Varying a nanobody against jerdonibitin subunit alpha

The target is snaclec jerdonibitin subunit alpha, from Protobothrops jerdonii: DCPFDWSSFRQYCYRVFKQLKTWEDAERFCSEQVKGARLVSIESYREAVFVAQLLSENIKATKSHVWIGLSVENKGQQCSSKWSDGSSVSYENLVKPFSKKCFVLKKESEFHKWFNVYCGQQHLFMCKFLRPR

The starting nanobody, numbered sequentially along its chain, is: QLQLQESGPGLVKPSETLSLTCTVSGGSVERLRDIWSWIRQPPGKGLEWIGHIFPPVGPIYNPSLENRVTISVDTSKNQFSLKLSSVTAADTAVYYCARYRLRGRFGISLAYRGQGTLVTVSS

This is the structural model for those sequences.
Amino acid sequence: DCPFDWSSFRQYCYRVFKQLKTWEDAERFCSEQVKGARLVSIESYREAVFVAQLLSENIKATKSHVWIGLSVENKGQQCSSKWSDGSSVSYENLVKPFSKKCFVLKKESEFHKWFNVYCGQQHLFMCKFLRPR
Amino acid sequence: QLQLQESGPGLVKPSETLSLTCTVSGGSVERLRDIWSWIRQPPGKGLEWIGHIFPPVGPIYNPSLENRVTISVDTSKNQFSLKLSSVTAADTAVYYCARYRLRGRFGISLAYRGQGTLVTVSS
Repeated sequence: DCPFDWSSFRQYCYRVFKQLKTWEDAERFCSEQVKGARLVSIESYREAVFVAQLLSENIKATKSHVWIGLSVENKGQQCSSKWSDGSSVSYENLVKPFSKKCFVLKKESEFHKWFNVYCGQQHLFMCKFLRPR
Repeated sequence: QLQLQESGPGLVKPSETLSLTCTVSGGSVERLRDIWSWIRQPPGKGLEWIGHIFPPVGPIYNPSLENRVTISVDTSKNQFSLKLSSVTAADTAVYYCARYRLRGRFGISLAYRGQGTLVTVSS
């Protein structure tokens, strides 16, 4: 079972925190709450629907944005990707939409779309951890 | 093991719309950290990135093609697709679908590509 004030979905526990923190500080805060907790990762559509509903129930302000647990390196470090024939593909346009490195959910998209933002901004956040057996 | 298979007509007439489908097996188009991409190689030329879709963010297209291209995902069939309108002979190429995956806190890794399908634009 999930701890008090944490919501359950499949094998994970989730909690919204309304403190404003940078991405890095939010990630650290999650890890300090429960062993193994991190900023929420959203891996499937069904998980996205659950997360969106949980956020809608907890967050009323339309200007409040919520960190998710994704940080993407800039173009300057090329992903080590090669086709099966050894050829390379330019990643310039592949990485361009991630140039600010971090992502938030916004109420204007009913918390379904991911918006690329600067990691040093301060936002609300959601933590997630794997339920102990 | 992920497998990607391109399908669609091998011959398209000029001015019509090229339409291809990539069928995903051993994985799911619903996985939100995956980027679904289309790439082509015209005869005797290098690979050209057409565009991709990252469903939580939306599609992004090569600026040289963006007015003619649409990439979409069909979760019910576990497929994603390419439509390229108003084709000319210059669009003759081997077309490939591909998947890239966002990893943890860093980077994009694990690129998988289909075997490719030749599309010829000809009268």

The structures and binding effects described here may be plausible, but all are computed predictions and none is measured.

What happens if the nanobody has glutamate 30 changed to lysine and proline 56 to glutamate? Glu30, in CDR1, only grazes target Tyr45, while Pro56, in CDR2, rests against target Trp114 and shares a backbone hydrogen bond with it.

Prediction: The modelled interaction gets much weaker, so the starting design remains the baseline. The mutant has no reliable pose to inspect. A charge may be unwelcome beside the target's tryptophan, but either mutation could be responsible.

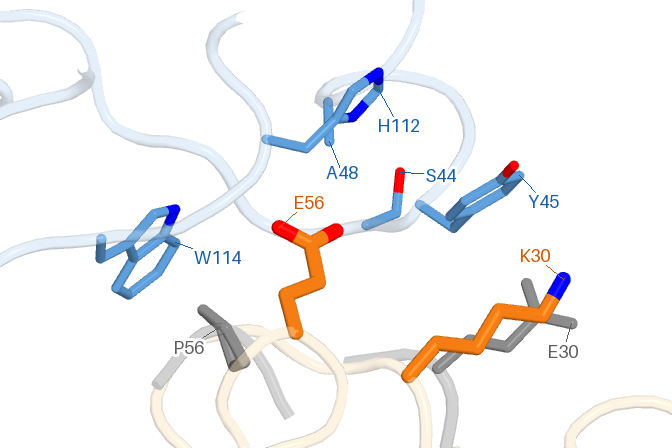
Proline 56 to glutamate and glutamate 30 to lysine, laid onto the starting pose near target Tyr45 and Trp114, with old side chains gray, new ones orange and target residues blue. These views use one predicted model apiece and draw its polar contacts as dashes; the text goes by what most predictions agree on, which may be fewer bonds.

How about phenylalanine 106 to glycine with glycine 107 to serine, both in CDR3? The phenylalanine lies against target Glu73, and the glycine brushes target Val72 and Glu73.

Prediction: The pair is predicted to improve binding and becomes the baseline. Neither new residue makes much contact, but nanobody Arg105 gains a backbone hydrogen bond to target Ser71. Removing the ring may let the loop's backbone settle closer.

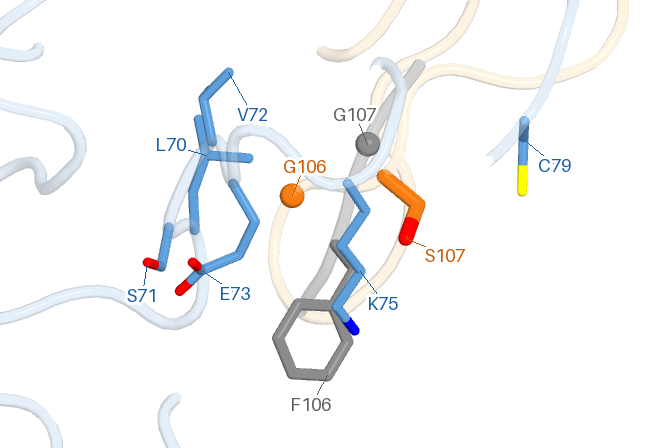
Phenylalanine 106 to glycine and glycine 107 to serine, beside target Ser71, Val72 and Glu73.

Does isoleucine 60 to leucine matter? This CDR2 side chain sits against target Pro97.

Prediction: Predicted binding is about the same, and the baseline keeps isoleucine. Leucine touches the same proline, as might be expected of so similar a side chain.

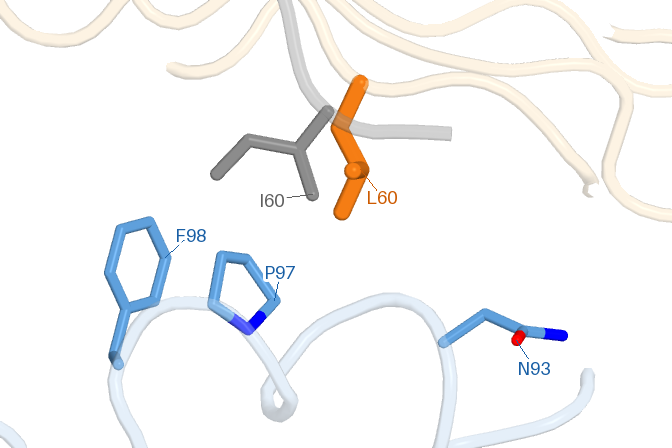
Isoleucine 60 to leucine, near target Pro97 and Phe98.

What comes of arginine 33 to threonine with glycine 106 to valine? The CDR1 arginine forms a salt bridge with target Glu43, and the glycine skims the target loop from Leu70 to Glu73.

Prediction: This mutant is predicted to impair binding and is set aside. Threonine still touches target Glu43 but cannot pair with its charge, while valine meets target Glu73. The lost salt bridge and the added bulk are both possible causes.

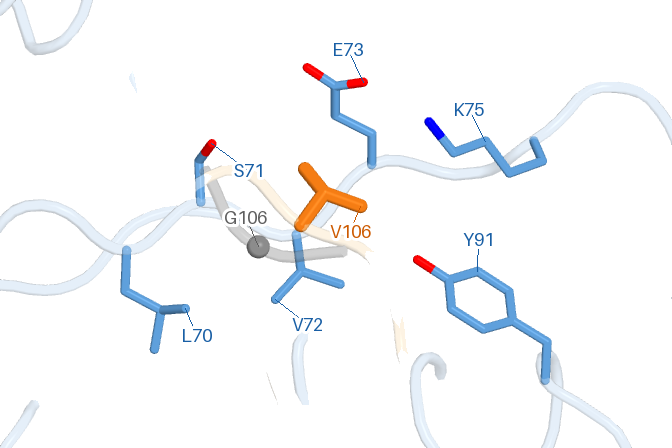
Glycine 106 to valine, beside target Ser71 and Glu73.

What about tyrosine 100 to asparagine with glycine 106 to leucine? The CDR3 tyrosine contacts target Leu94, and the glycine lies lightly along the loop around target Ser71.

Prediction: Predicted binding is weaker, so neither mutation is kept. Asparagine still reaches target Leu94, and leucine only grazes target Ser71 and Glu73. A small polar residue may cover a hydrophobic spot less well than a ring, and the leucine seems to offer little in return.

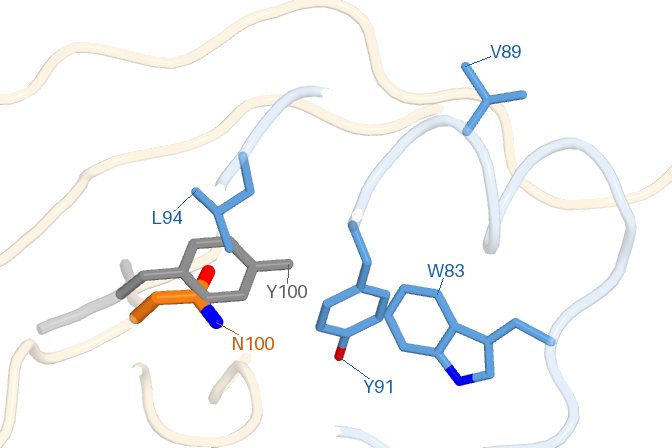
Tyrosine 100 to asparagine, near target Trp83 and Leu94.

What does glycine 104 to histidine do on its own? This CDR3 glycine makes only faint contact with target Gly69 and Leu70.

Prediction: The modelled interaction gets much stronger, giving a new baseline. Histidine nestles among target Trp23, Arg38, Leu39 and Gly69. It hydrogen bonds to target Glu27 and the Gly69 backbone, and its own backbone pairs with that of target Ser71. Nanobody Arg105 gives up its bonds to target Glu27 and Ser71, but a ring that both fills space and hydrogen bonds apparently more than compensates.

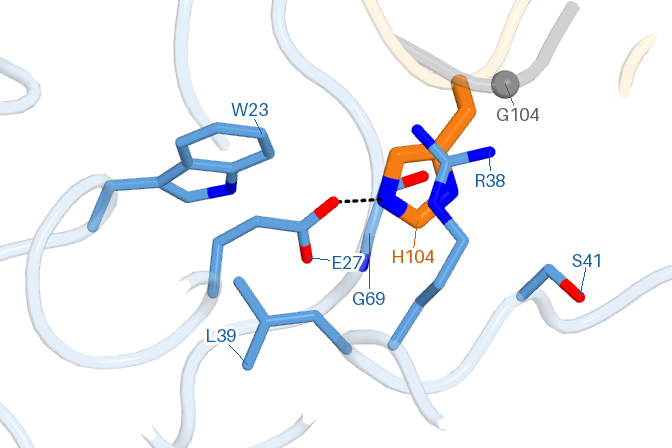
Glycine 104 to histidine, among target Trp23, Glu27, Arg38 and Gly69.

How does the design respond to isoleucine 35 to tryptophan with proline 56 to leucine? The CDR1 isoleucine touches target Phe98, and the proline meets target Trp114.

Prediction: The combination is predicted to be very harmful and is dropped. Both new residues keep those partners, and leucine adds target Tyr45. Elsewhere, nanobody His52 loses its packing against target Leu94, as does nanobody His104 against target Trp23, so the larger side chains may disturb the wider fit.

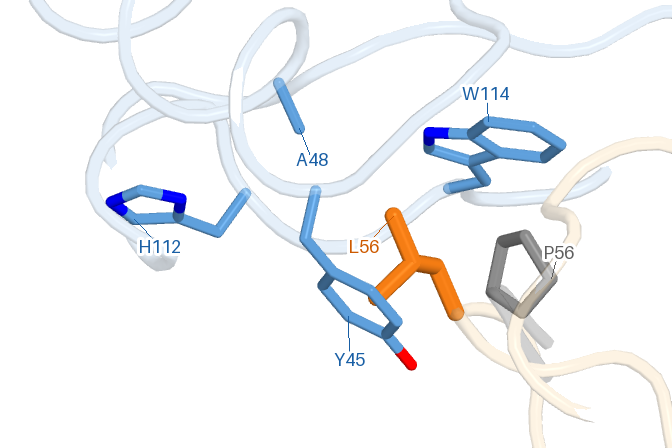
Proline 56 to leucine, near target Tyr45 and Trp114.

What follows from isoleucine 60 to asparagine with serine 107 to glycine? The isoleucine rests on target Pro97, and the serine hydrogen bonds to target Gln77.

Prediction: Predicted binding is stronger, and both mutations join the baseline. Asparagine keeps the proline contact, while the glycine backbone hydrogen bonds to target Tyr91. Nanobody Ala98 and Tyr100 also come against target Trp83. A more flexible CDR3 may seat better, though the effects of the two mutations cannot be separated.

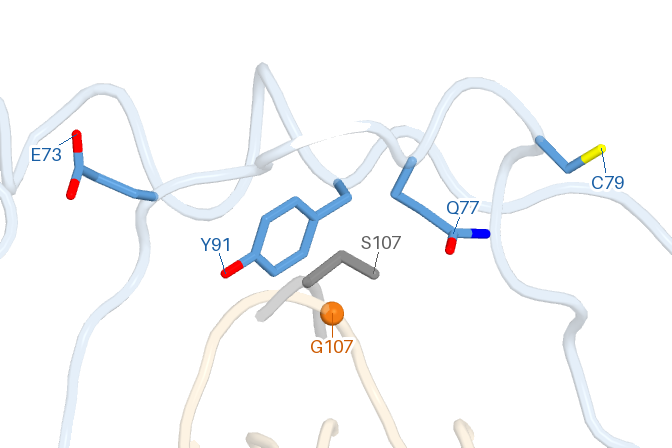
Serine 107 to glycine, near target Gln77 and Tyr91.

What is the effect of histidine 104 to glutamate alone? The histidine lies against target Trp23, Arg38 and Gly69 and hydrogen bonds to target Glu27.

Prediction: The mutation is predicted to impair binding severely, so histidine stays. Glutamate keeps the backbone bond to target Ser71 and finds a hydrogen bond to target Ser41, but it loses the ring's contacts and sits close to target Glu43. Poorer packing and repulsion between negative charges probably both contribute.

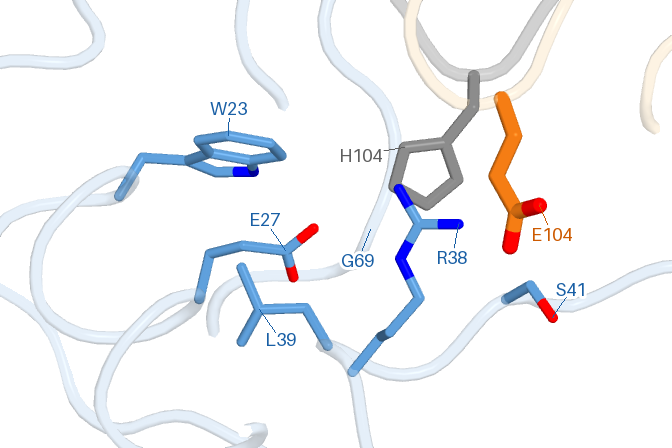
Histidine 104 to glutamate, among target Trp23, Glu27, Arg38 and Ser41.

And tyrosine 100 to glycine with histidine 104 to glycine? The tyrosine now touches target Trp83, Val89 and Leu94, while the histidine occupies the site by target Trp23 and Glu27.

Prediction: The modelled interaction gets far weaker, and the baseline stands. Nanobody Gly100 has no lasting contact, and Gly104 holds only target Ser71, through its backbone. This fits the earlier evidence for histidine, though the tyrosine's share of the loss is unknown.

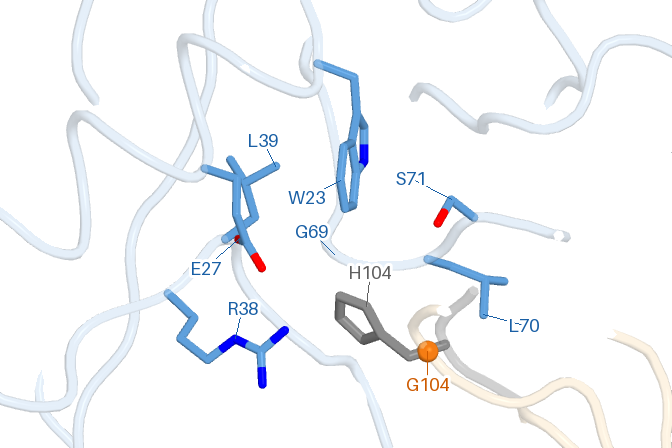
Histidine 104 to glycine, near target Trp23, Glu27 and Ser71.

What if the mutations are asparagine 60 to aspartate and tyrosine 100 to arginine? The asparagine touches target Pro97, and the tyrosine covers the hydrophobic patch around target Trp83 and Leu94.

Prediction: Predicted binding is much weaker, and the mutant is discarded. The nanobody shifts, with aspartate forming a salt bridge to target Lys96 and arginine moving to target Val95. The new charge pair seems a poor exchange for the original seating.

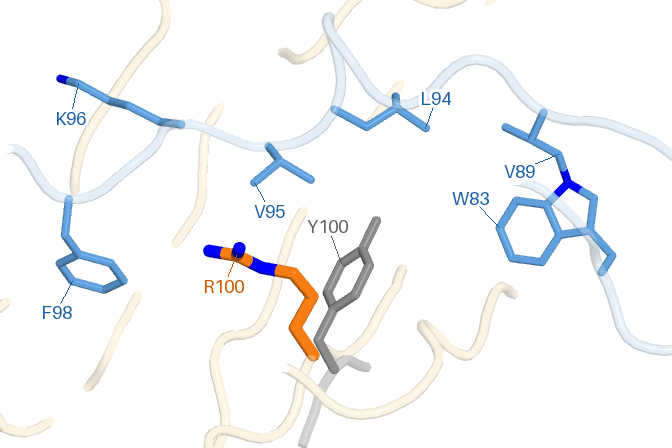
Tyrosine 100 to arginine, near target Trp83, Leu94 and Val95.

How do arginine 105 to tryptophan and glycine 106 to leucine fare together? The arginine leans on target Trp23 and forms a salt bridge with target Glu24, though it lies near the like charge of target Arg38. The glycine shares a backbone hydrogen bond with target Ser71.

Prediction: They are predicted to be very harmful and are not carried forward. Tryptophan contacts target Trp23 and Arg38, but the salt bridge is gone, and leucine finds no stable partner. Hydrophobic bulk apparently cannot replace the polar links here.

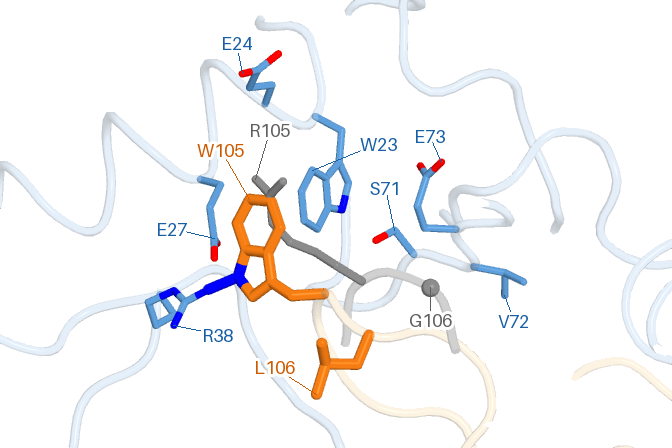
Arginine 105 to tryptophan and glycine 106 to leucine, near target Trp23, Glu24 and Ser71.

What about leucine 32 to histidine with glycine 106 to arginine? The CDR1 leucine fits among target Ile42, Glu43, Ser44 and Trp114, with a backbone bond to Glu43. The glycine's backbone bonds to target Ser71.

Prediction: The modelled interaction weakens sharply, leaving the baseline unchanged. Histidine trades target Glu43 for Tyr45 and Ala48, and arginine merely brushes target Glu73. Each position loses its backbone hydrogen bond, which may explain the decline.

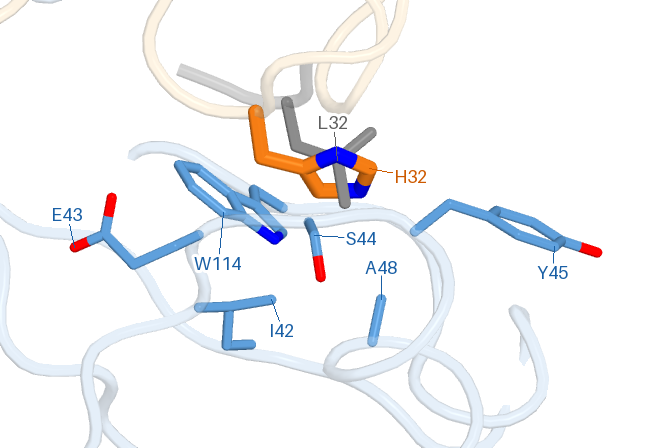
Leucine 32 to histidine, among target Glu43, Tyr45 and Trp114.

What happens when histidine 104 to glutamate comes with isoleucine 108 to histidine? The original histidine sits by target Trp23, Glu27 and Arg38, and the CDR3 isoleucine touches target Ser81, Tyr91 and Leu94.

Prediction: Predicted binding is far weaker, so both are rejected. Glutamate forms a salt bridge with target Arg38, but the new histidine makes no consistent contact, and nanobody Arg105 loses target Trp23 and Glu24. Given its result alone, the glutamate could be enough to cause this.

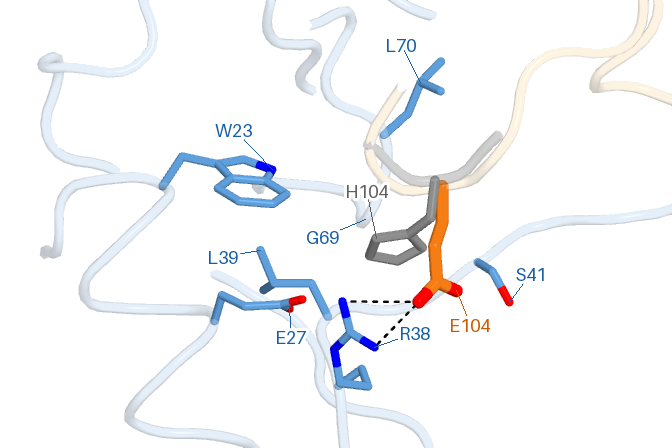
Histidine 104 to glutamate, near target Trp23, Glu27 and Arg38.

Where do arginine 105 to serine and alanine 111 to threonine lead? The arginine engages target Trp23 and Glu24. The alanine, late in CDR3, touches target Trp83 and shares a backbone hydrogen bond with target Ser84.

Prediction: The pair is predicted to impair binding greatly and is left behind. Serine still touches target Trp23 but offers no salt bridge, and threonine has no regular partner. Nanobody Ala98 and Tyr100 also lose their packing against target Trp83, suggesting that several parts of CDR3 loosen.

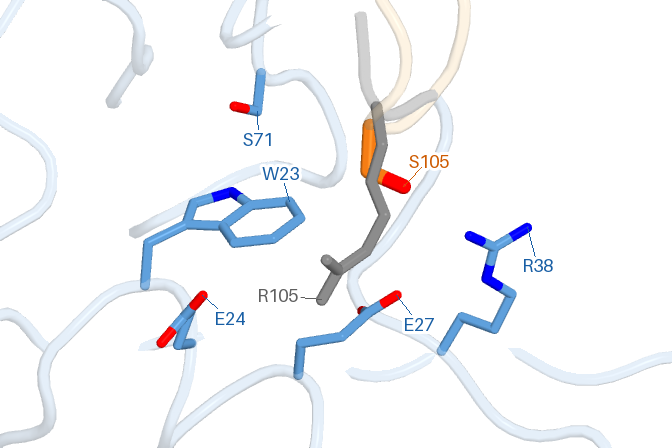
Arginine 105 to serine, near target Trp23 and Glu24.

What results from isoleucine 35 to leucine with phenylalanine 54 to leucine? In this baseline the isoleucine touches target Leu94, and the CDR2 phenylalanine contacts target Leu70, Phe98 and Trp114.

Prediction: These mutations are predicted to be helpful and enter the baseline. Both leucines meet target Phe98, and nanobody Leu54 keeps target Trp114. In the framework, Ile39 gains target Val89 and Leu47 gains target Trp83. The reshaped hydrophobic surface may fit more comfortably, but the contacts do not single out a cause.

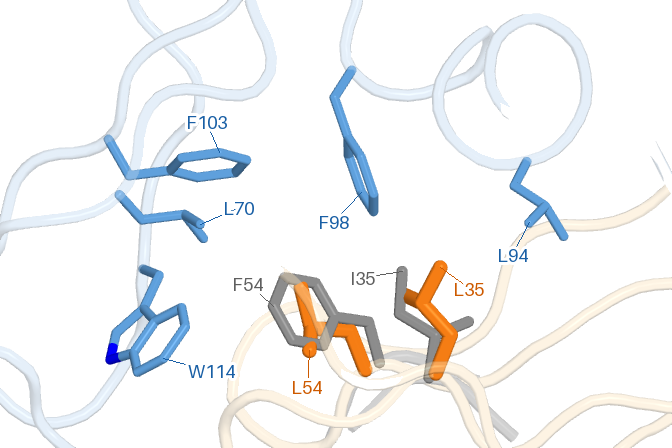
Phenylalanine 54 to leucine and isoleucine 35 to leucine, near target Leu94, Phe98 and Trp114.

How about glycine 106 to leucine with alanine 111 to tyrosine? The glycine has its backbone bond to target Ser71, and the alanine now rests against target Ser81.

Prediction: The modelled interaction gets weaker, and the baseline is retained. Leucine preserves the backbone bond, and tyrosine both contacts and hydrogen bonds to target Trp83. Framework Ile39 and Tyr96 lose that tryptophan, so the new ring may be displacing existing partners.

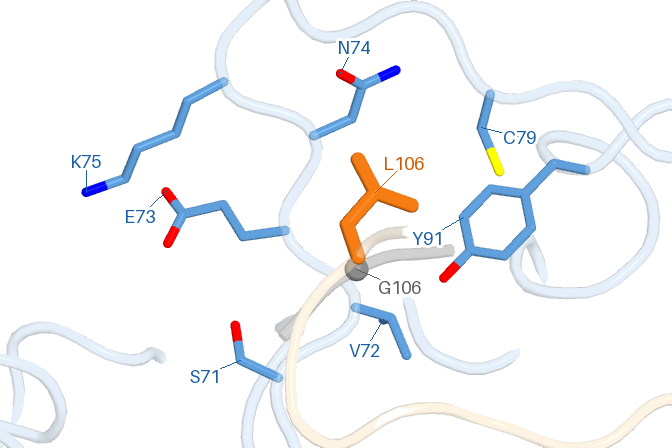
Glycine 106 to leucine, beside target Ser71, Val72 and Glu73.

The best design overall is the mutant that brings in Leu35 and Leu54, also carrying Asn60, His104 and Gly106. Its modelled interface is confident, and its predicted binding is much stronger than that of the start. Its sequence is: QLQLQESGPGLVKPSETLSLTCTVSGGSVERLRDLWSWIRQPPGKGLEWIGHILPPVGPNYNPSLENRVTISVDTSKNQFSLKLSSVTAADTAVYYCARYRLRHRGGISLAYRGQGTLVTVSS

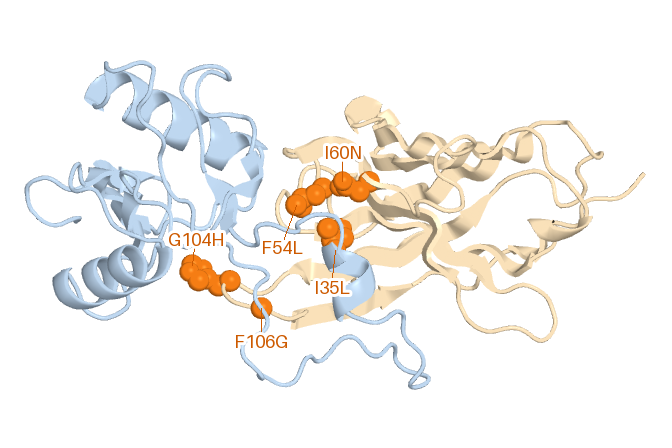
The whole final complex, with the target pale blue, the nanobody pale orange and side chains that differ from the start as orange spheres.

So what does this target want from a binder? The predictions most clearly favor histidine at nanobody position 104, where a polar ring can lie against target Trp23 and Arg38 while hydrogen bonding to target Glu27. Single mutations show that glycine and glutamate both do far worse there.

Most other preferences come from paired mutations and are less certain. The models favor arginine at nanobody position 105, opposite target Glu24, and glycines at 106 and 107, whose backbones bond to target Ser71 and Tyr91. They favor aromatic Tyr100 and hydrophobic Ile108 over target Leu94, with a small Ala111 leaving room for the framework around target Trp83. In the other nanobody loops, Leu32, Leu35, Leu54 and Pro56 supply moderately sized hydrophobic cover for target Phe98 and Trp114, while arginines 31 and 33 lie beside target Glu43. Nanobody position 60 appears to accept several neutral side chains.

The predictions argue against mutants that add bulk at nanobody positions 35, 106 or 111, replace Pro56, or remove the ring at 100 or 104. They also caution against trading a close fit for a new salt bridge, since several mutants gain one and still have much weaker predicted binding.